# A nanobody against a bacterial acyl carrier protein

This site posed a problem of mixed chemistry: a small, largely helical surface on which leucines, isoleucines and a valine lay among acidic side chains. A binder had to cover the nonpolar groups without stranding the carboxylates away from water or a polar partner.

The target was a bacterial acyl carrier protein: MSVQHEIRQFIIDNFLMGQDSDDLKDDSSFLEEGVIDSTGVLELVGFLEENYNIKVEDEELIPENLDSIKNICAYIKLKRSN

The starting binder was a nanobody: EVQLVESGGGLVQAGGSLRLSCAASGFTISNKPVYWYRQAPGKEREWVAAIIFFDITKYADSVKGRFTISRDNSKNTVYLQMNSLKPEDTAVYYCNVKWKPVGEPSGDYWGQGTQVTVSS

Computed backbone of the complex, before any changes:
């Protein structure tokens, strides 16, 4: 499975209750759409660290890295290519 | 030009309160990691508090329950509310904004500091 698909599925399962994701585009902002709260951000980070074997630093917890499926995919790609 | 300016320091009696401000210009402070550090005379600079993405807050054990970090995006400012101050809290307090966008240059900016003096 692609990273994009895995991230999308995680968001659906954990924050959208498995329901219709028509409103969740790859570039949809989690902050603006209210998809994820502060606890949800911590859960997402835990999933990324475990599933992709990376470390997410506090300074990397910013919208440019993590506020959409597209942002997360780019973030993972660059972190794994170290 | 990026600037961070701390204010609100001063002399206060033990048990008193102060609110520090860190006003940002040249960039938008919202959703950026912001840190407060302090340095007492003759000691290493130490971390005090942080506010990060989604306004998650973190505190050093020595200030937990007494200090509160908060952010007002409309004023582009971060605050440190310091209650129940002790002489051991005497230090220069520094605001630091540090962030690492993947694939882009990082930011790491410091203010000049504001003096807090807590008398017994």
């Amino acid at each position: 499975m692609s990273v994009q698909h895995e991230i999308r599925q995680f968001i659906i399962d954990n924050f959208l209750m498995g329901q219709d994701s028509d409103d969740l585009k790859d570039d949809s902002s989690f902050l603006e759409e209210g998809v994820i709260d502060s606890t949800g951000v911590l859960e997402l980070v835990g999933f990324l660290e475990e599933n992709y074997n990376i470390k997410v630093e506090d300074e990397e917890l910013i919208p440019e890295n993590l506020d959409s499926i597209k942002n997360i995919c780019a973030y993972i790609k660059l972190k794994r290519s170290n | 030009e990026v600037q961070l300016v701390e204010s609100g320091g001063g002399l206060v009696q033990a048990g008193g309160s102060l609110r520090l401000s860190c006003a940002a210009s040249g960039f938008t402070i919202s959703n950026k990691p912001v840190y407060w550090y302090r340095q007492a005379p003759g000691k290493e600079r130490e971390w005090v508090a942080a506010i990060i993405f989604f306004d998650i807050t973190k505190y050093a054990d020595s200030v937990k329950g007494r200090f509160t970090i908060s952010r007002d995006n409309s004023k582009n400012t971060v605050y440190l509310q310091m209650n129940s101050l002790k002489p051991e809290d005497t230090a220069v307090y520094y605001c630091n904004v540090k962030w690492k966008p993947v694939g882009e240059p990082s930011g790491d900016y410091w203010g000049q500091g504001t003096q807090v003096t807590v008398s017994s």

Residues are numbered sequentially along each chain, not by an antibody convention. All structures and binding effects came from a model's calculations, and none was measured. Each mutant was made from, and compared with, the best design so far, called the working design.

## N31K

Asn31, in the binder's CDR1, rested against the target's Pro63. With lysine there, predicted affinity was essentially unchanged, and the starting design was retained. The longer side chain also reached target Leu31, to no evident benefit.

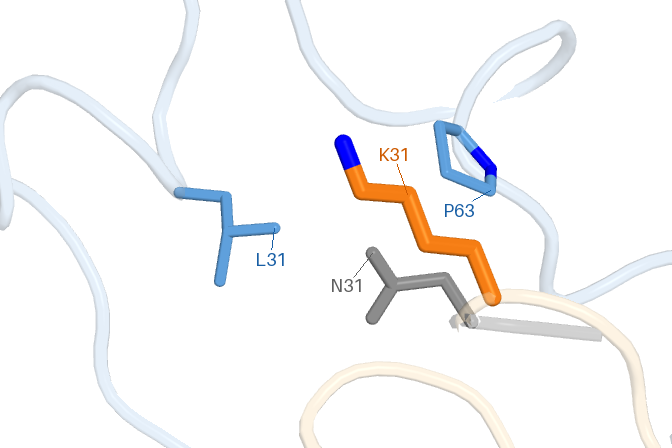
N31K beside target Leu31 and Pro63, with the old side chain gray, the new one orange and target residues blue. The close-ups each come from a single predicted structure, whose polar contacts are dashed; a bond that most other predictions lack is treated as absent in the text.

## I56N/W99R

Ile56 in CDR2 lay against target Ser38, Val41 and Leu42, while Trp99 in CDR3 covered target Ile62. The double mutant scored far below the working design, and the model could not place it reliably. Both changes put polar groups where nonpolar surfaces had met, so either could have been responsible.

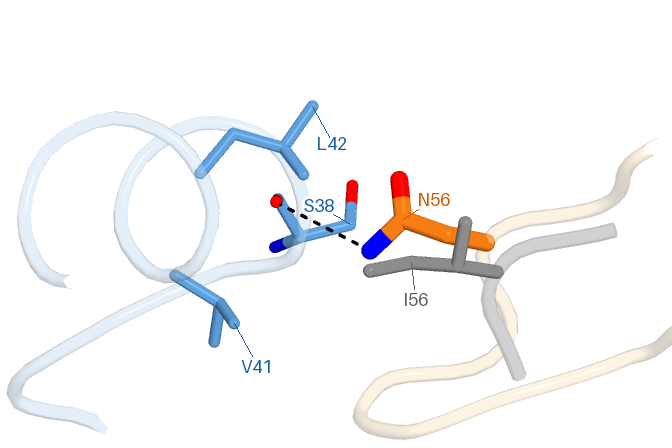
I56N with target Ser38, Val41 and Leu42.

## F53W

Phe53 in CDR2 sat among the target's Leu31, Leu61, Ile62, Pro63, Leu66 and Asp67. Tryptophan gave a much higher predicted affinity, and this mutant became the working design. The indole exchanged Leu31 for Val41 and kept the other neighbors, while binder Ile52 came against target Leu61. The larger ring probably filled this mostly hydrophobic patch more completely.

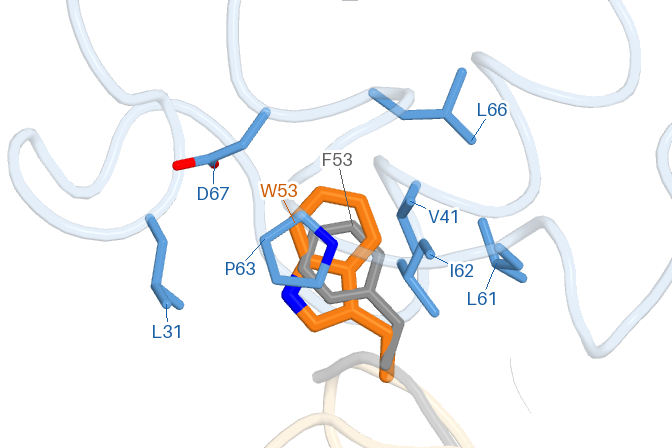
F53W amid target Leu31, Val41, Leu61, Ile62, Pro63, Leu66 and Asp67.

## W53F/K100H

This mutant returned Trp53, in that same patch, to phenylalanine and replaced CDR3's Lys100, which lay along target Glu59 and made backbone hydrogen bonds to Glu59 and Asn65. It was far inferior by the score. Phe53 resumed its old contacts, and His100 kept the hydrogen bonds while adding contact with target Glu60. Losing the indole could explain the drop, leaving histidine's effect uncertain.

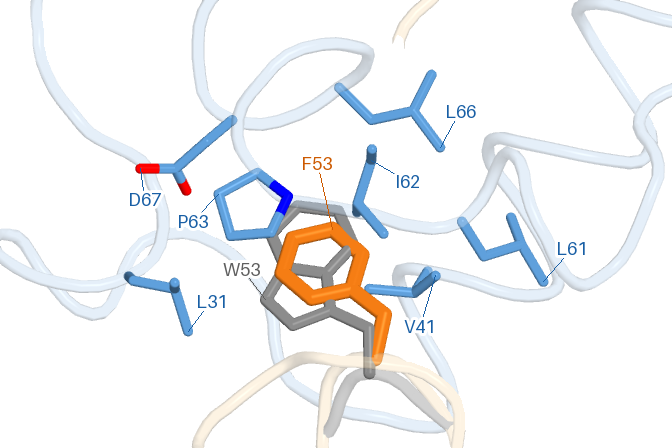
W53F with target Leu31, Val41, Leu61, Ile62, Pro63, Leu66 and Asp67.

## P101M

Pro101 in CDR3 leaned on target Ile62. Methionine was predicted to destabilize the complex and was dropped. It still touched Ile62 and extended to target Glu64, so lost contacts were not the explanation. Proline may have held the loop in a shape suited to the backbone hydrogen bonds on either side.

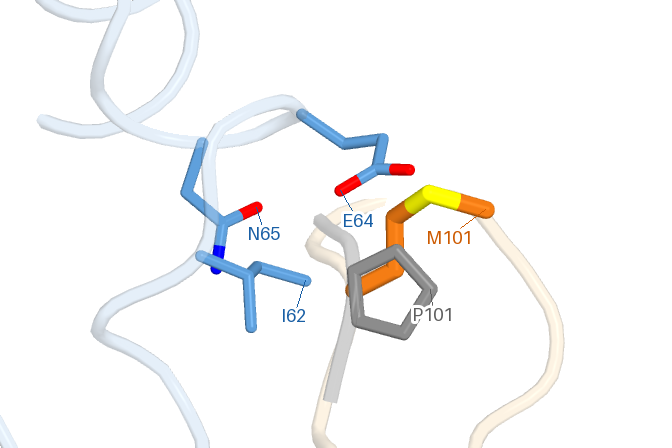
P101M near target Ile62, Glu64 and Asn65.

## F54L/W99R

Phe54 in CDR2 spread across target Leu31, Ile36, Asp37, Ser38 and Val41, and Trp99 met target Ile62. Predicted affinity for this pair of changes was much lower, and no trustworthy binding arrangement emerged. Having now appeared in two such mutants, Arg99 was the natural suspect, although it was not tested alone.

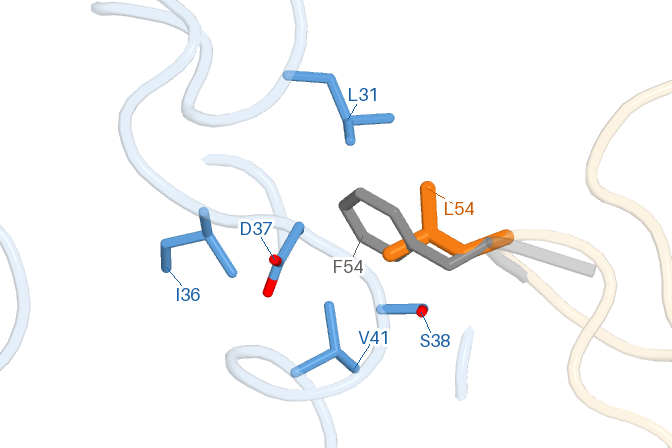
F54L with target Leu31, Ile36, Asp37, Ser38 and Val41.

## K32Y

Lys32 in CDR1 had no persistent contact with the target. The tyrosine mutant scored level with the working design and was not kept. Tyr32 touched target Ile62 and Glu64 and hydrogen-bonded to the latter. Binder Ile56 picked up target Val41, but Ile52 left target Leu61, so gains and losses may have canceled.

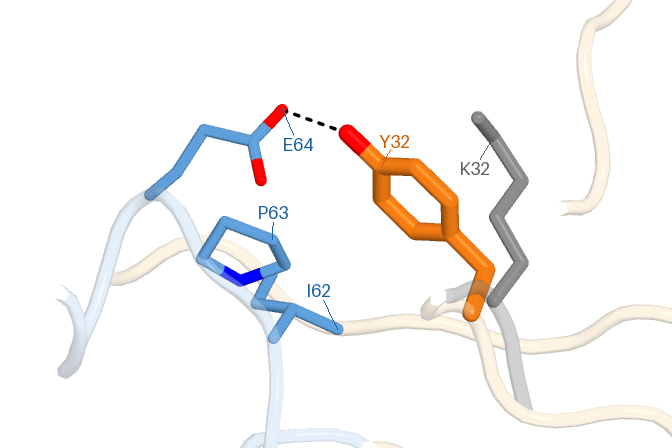
K32Y near target Ile62, Pro63 and Glu64.

## K100L/G103P

In CDR3, Lys100 ran alongside target Glu59, and Gly103 only grazed target Leu78. Together, these changes were predicted to destabilize the complex severely. Leu100 preserved the backbone hydrogen bonds and added target Glu60, while Pro103 remained marginal, so the contacts offered little explanation. Removing a positive charge beside glutamates could have been costly, as could restricting a flexible glycine position.

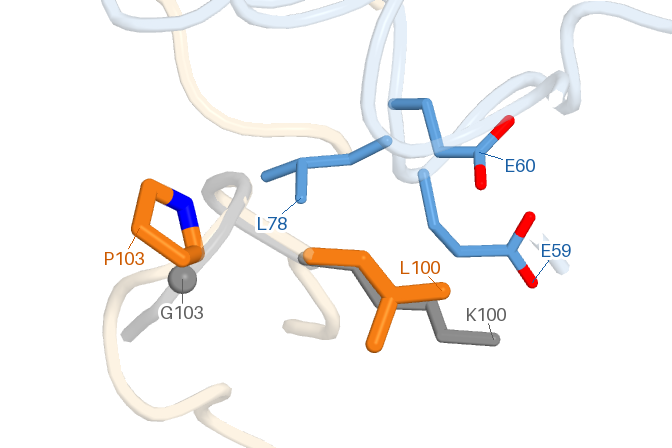
K100L/G103P with target Glu59, Glu60 and Leu78.

## P33N

Pro33 in CDR1 nestled against target Glu59 and Ile62. With asparagine, predicted affinity was far lower. Asn33 hydrogen-bonded to the backbone of target Asp58 but gave up both original contacts, and binder Ile52 lost target Leu61. The polar bond was apparently a poor substitute for a compact nonpolar fit.

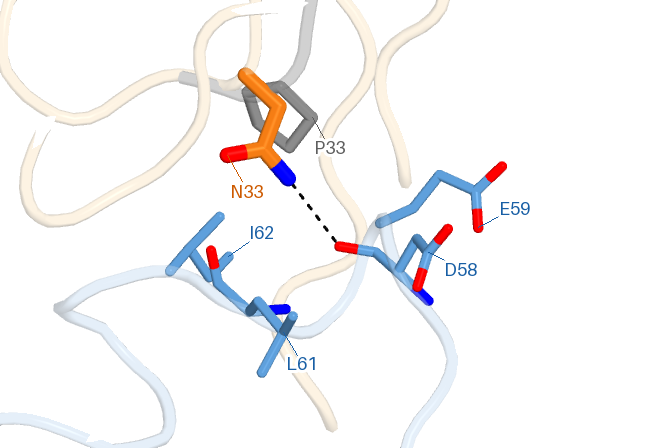
P33N with target Asp58, Glu59, Leu61 and Ile62.

## P33F

Phenylalanine was tried next in place of Pro33, against target Glu59 and Ile62. This mutant scored well below the working design, a large loss, and its position on the target was uncertain. Hydrophobicity alone was evidently insufficient; proline's small size or its backbone constraint probably mattered too.

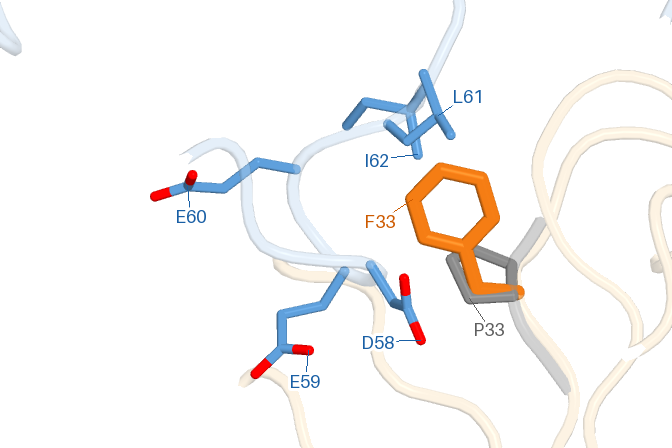
P33F, laid onto the earlier design's pose, with target Asp58, Glu59, Glu60, Leu61 and Ile62.

## F54T/S106E

Phe54 covered target Leu31, Val41 and the stretch from Ile36 to Ser38, whereas Ser106 in CDR3 had no stable target contact. The mutant was superior by the score and became the working design. Thr54 and binder Asp55 both hydrogen-bonded to target Ser38, and Trp53 now reached target Leu31. A small hydroxyl-bearing residue plausibly suited this polar edge and left room for the indole. Glu106 made no lasting contact, but its contribution could not be separated.

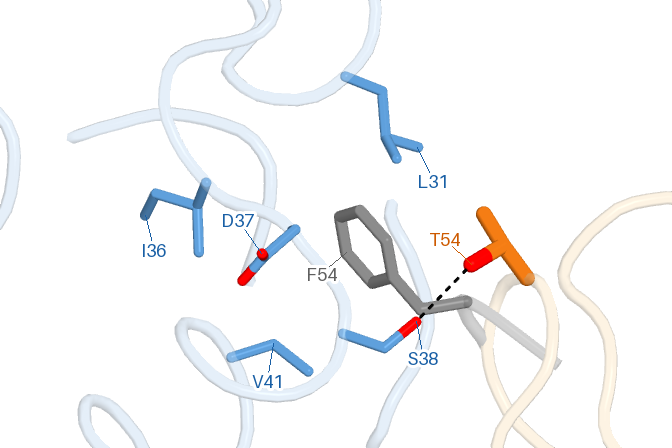
F54T with target Leu31, Ile36, Asp37, Ser38 and Val41.

## I56F/K58R

In CDR2, Ile56 now touched target Ser38 and Leu42, and the binder's Lys58 formed a salt bridge with the target's Asp58. Changing both gave lower predicted affinity, so neither change was kept. Arg58 maintained the salt bridge, while Phe56 held Leu42 but lost Ser38. The flat ring may have fitted less well, though arginine could have shared the cost.

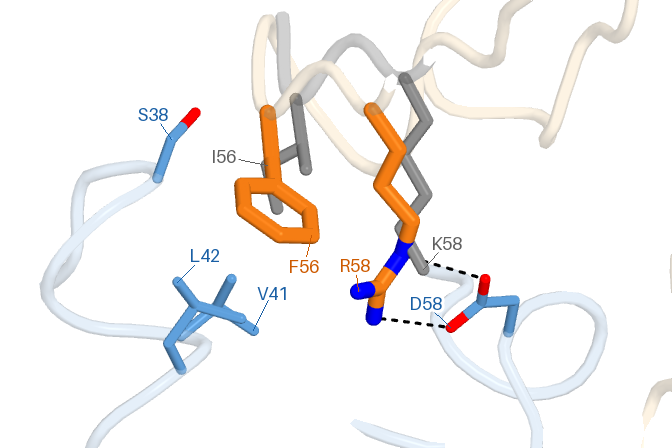
I56F/K58R with target Ser38, Val41, Leu42 and Asp58.

## W99H

Trp99, the CDR3 residue against target Ile62, was this time changed alone. Histidine proved inferior by the score. It still touched Ile62, and binder Tyr35 gained a hydrogen bond to target Glu59. The smaller, more polar ring probably covered the isoleucine less effectively, consistent with the arginine mutants.

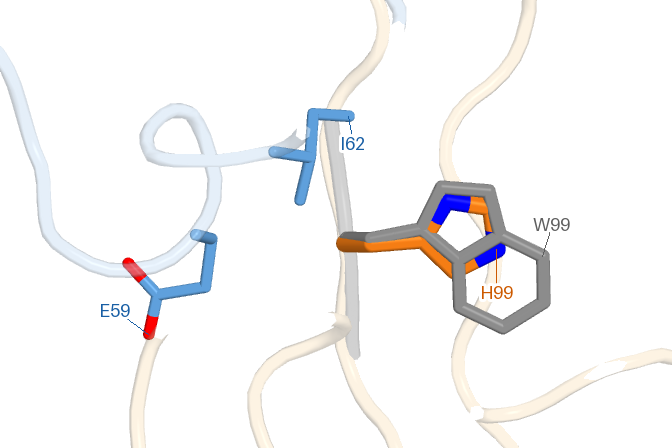
W99H beside target Glu59 and Ile62.

## N31K/K98Y

Asn31 still rested on target Pro63, and Lys98 in CDR3 lay against target Glu59. These changes were predicted to stabilize the complex, and both entered the working design. Lys31 again reached target Leu31, Tyr98 stayed against Glu59, and binder Lys58 packed against its salt-bridge partner. The earlier neutrality of N31K pointed toward tyrosine, perhaps as a broader surface for the glutamate, but that test had used a different background.

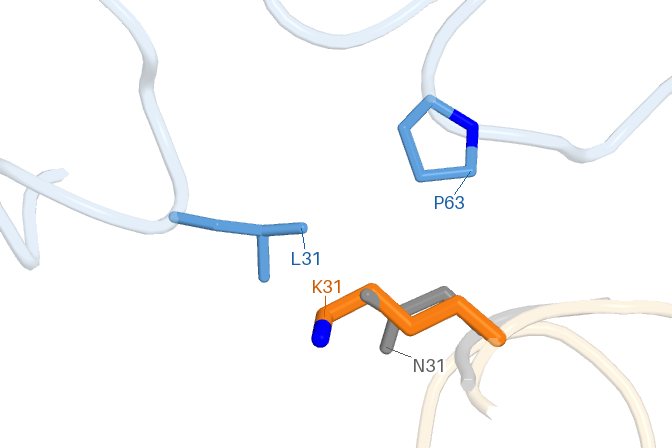
N31K with target Leu31 and Pro63.

## K32Y/P101V

Lys32 lacked a regular partner, and Pro101 sat on target Ile62. The double mutant scored far below the working design. Both new side chains touched target Ile62 and Glu64, with Tyr32 hydrogen-bonding to the glutamate. Elsewhere, Thr54 and Asp55 lost their hydrogen bonds to target Ser38, and Lys31 left target Leu31. Since K32Y had been neutral and P101M unfavorable, removing proline seemed the likelier cause.

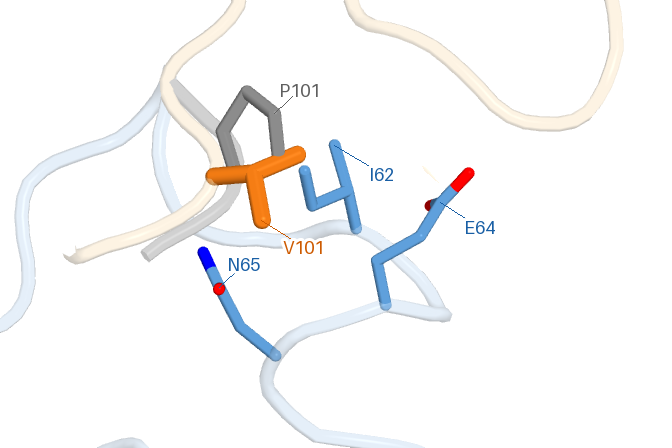
P101V near target Ile62, Glu64 and Asn65.

## T54L/P101V

Thr54 hydrogen-bonded to target Ser38, and Pro101 met target Ile62. Predicted affinity was much lower with both replaced. Leu54 touched target Leu31, Asp37, Ser38 and Val41, while Val101 touched Ile62 and Glu64, and binder Lys32 formed a salt bridge with Glu64. However, the hydrogen bonds to Ser38 disappeared. Losing these or the proline's rigidity could have outweighed the added packing.

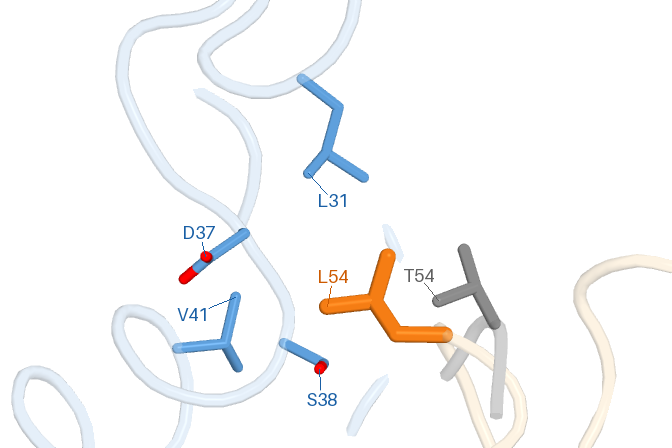
T54L with target Leu31, Asp37, Ser38 and Val41.

## The design with N31K/F53W/F54T/K98Y/S106E

The best design overall scored far above the start and had a confidently modelled interface: EVQLVESGGGLVQAGGSLRLSCAASGFTISKKPVYWYRQAPGKEREWVAAIIWTDITKYADSVKGRFTISRDNSKNTVYLQMNSLKPEDTAVYYCNVYWKPVGEPEGDYWGQGTQVTVSS

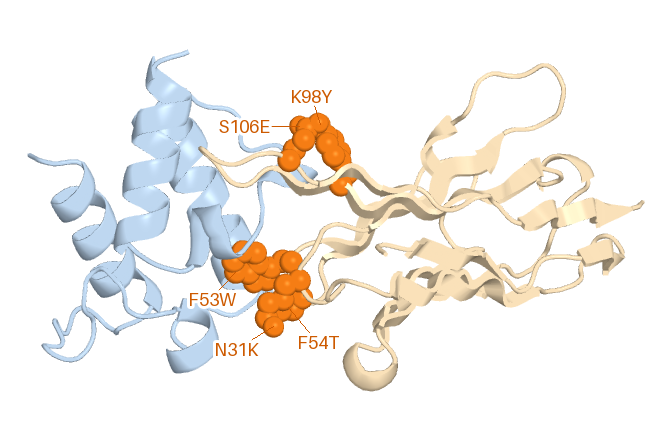
The final complex, with the target pale blue, the binder pale orange and side chains differing from the start as orange spheres.

## What this target wanted

The predictions favored a large aromatic at binder position 53, with tryptophan covering the target's Leu31, Val41, Leu61, Ile62, Pro63 and Leu66. Target Ile62 was further enclosed by Pro33, Trp99 and Pro101, and replacing any of these alone lowered predicted affinity.

Around that core, the favored design placed the small polar Thr54 and Asp55 at target Ser38, aliphatic Ile56 at Leu42, a positive Lys58 at Asp58 and Tyr98 against Glu59. Lys100 and Val102 supplied backbone hydrogen bonds to target Glu59 and Asn65, with the valine also meeting Tyr75 and Leu78. These assignments were less certain, since none was tested singly.

The predictions argued against replacing either proline, putting a smaller or charged residue at position 99, or pursuing contacts for their own sake: reaching target Glu60 or Glu64 never accompanied a better score.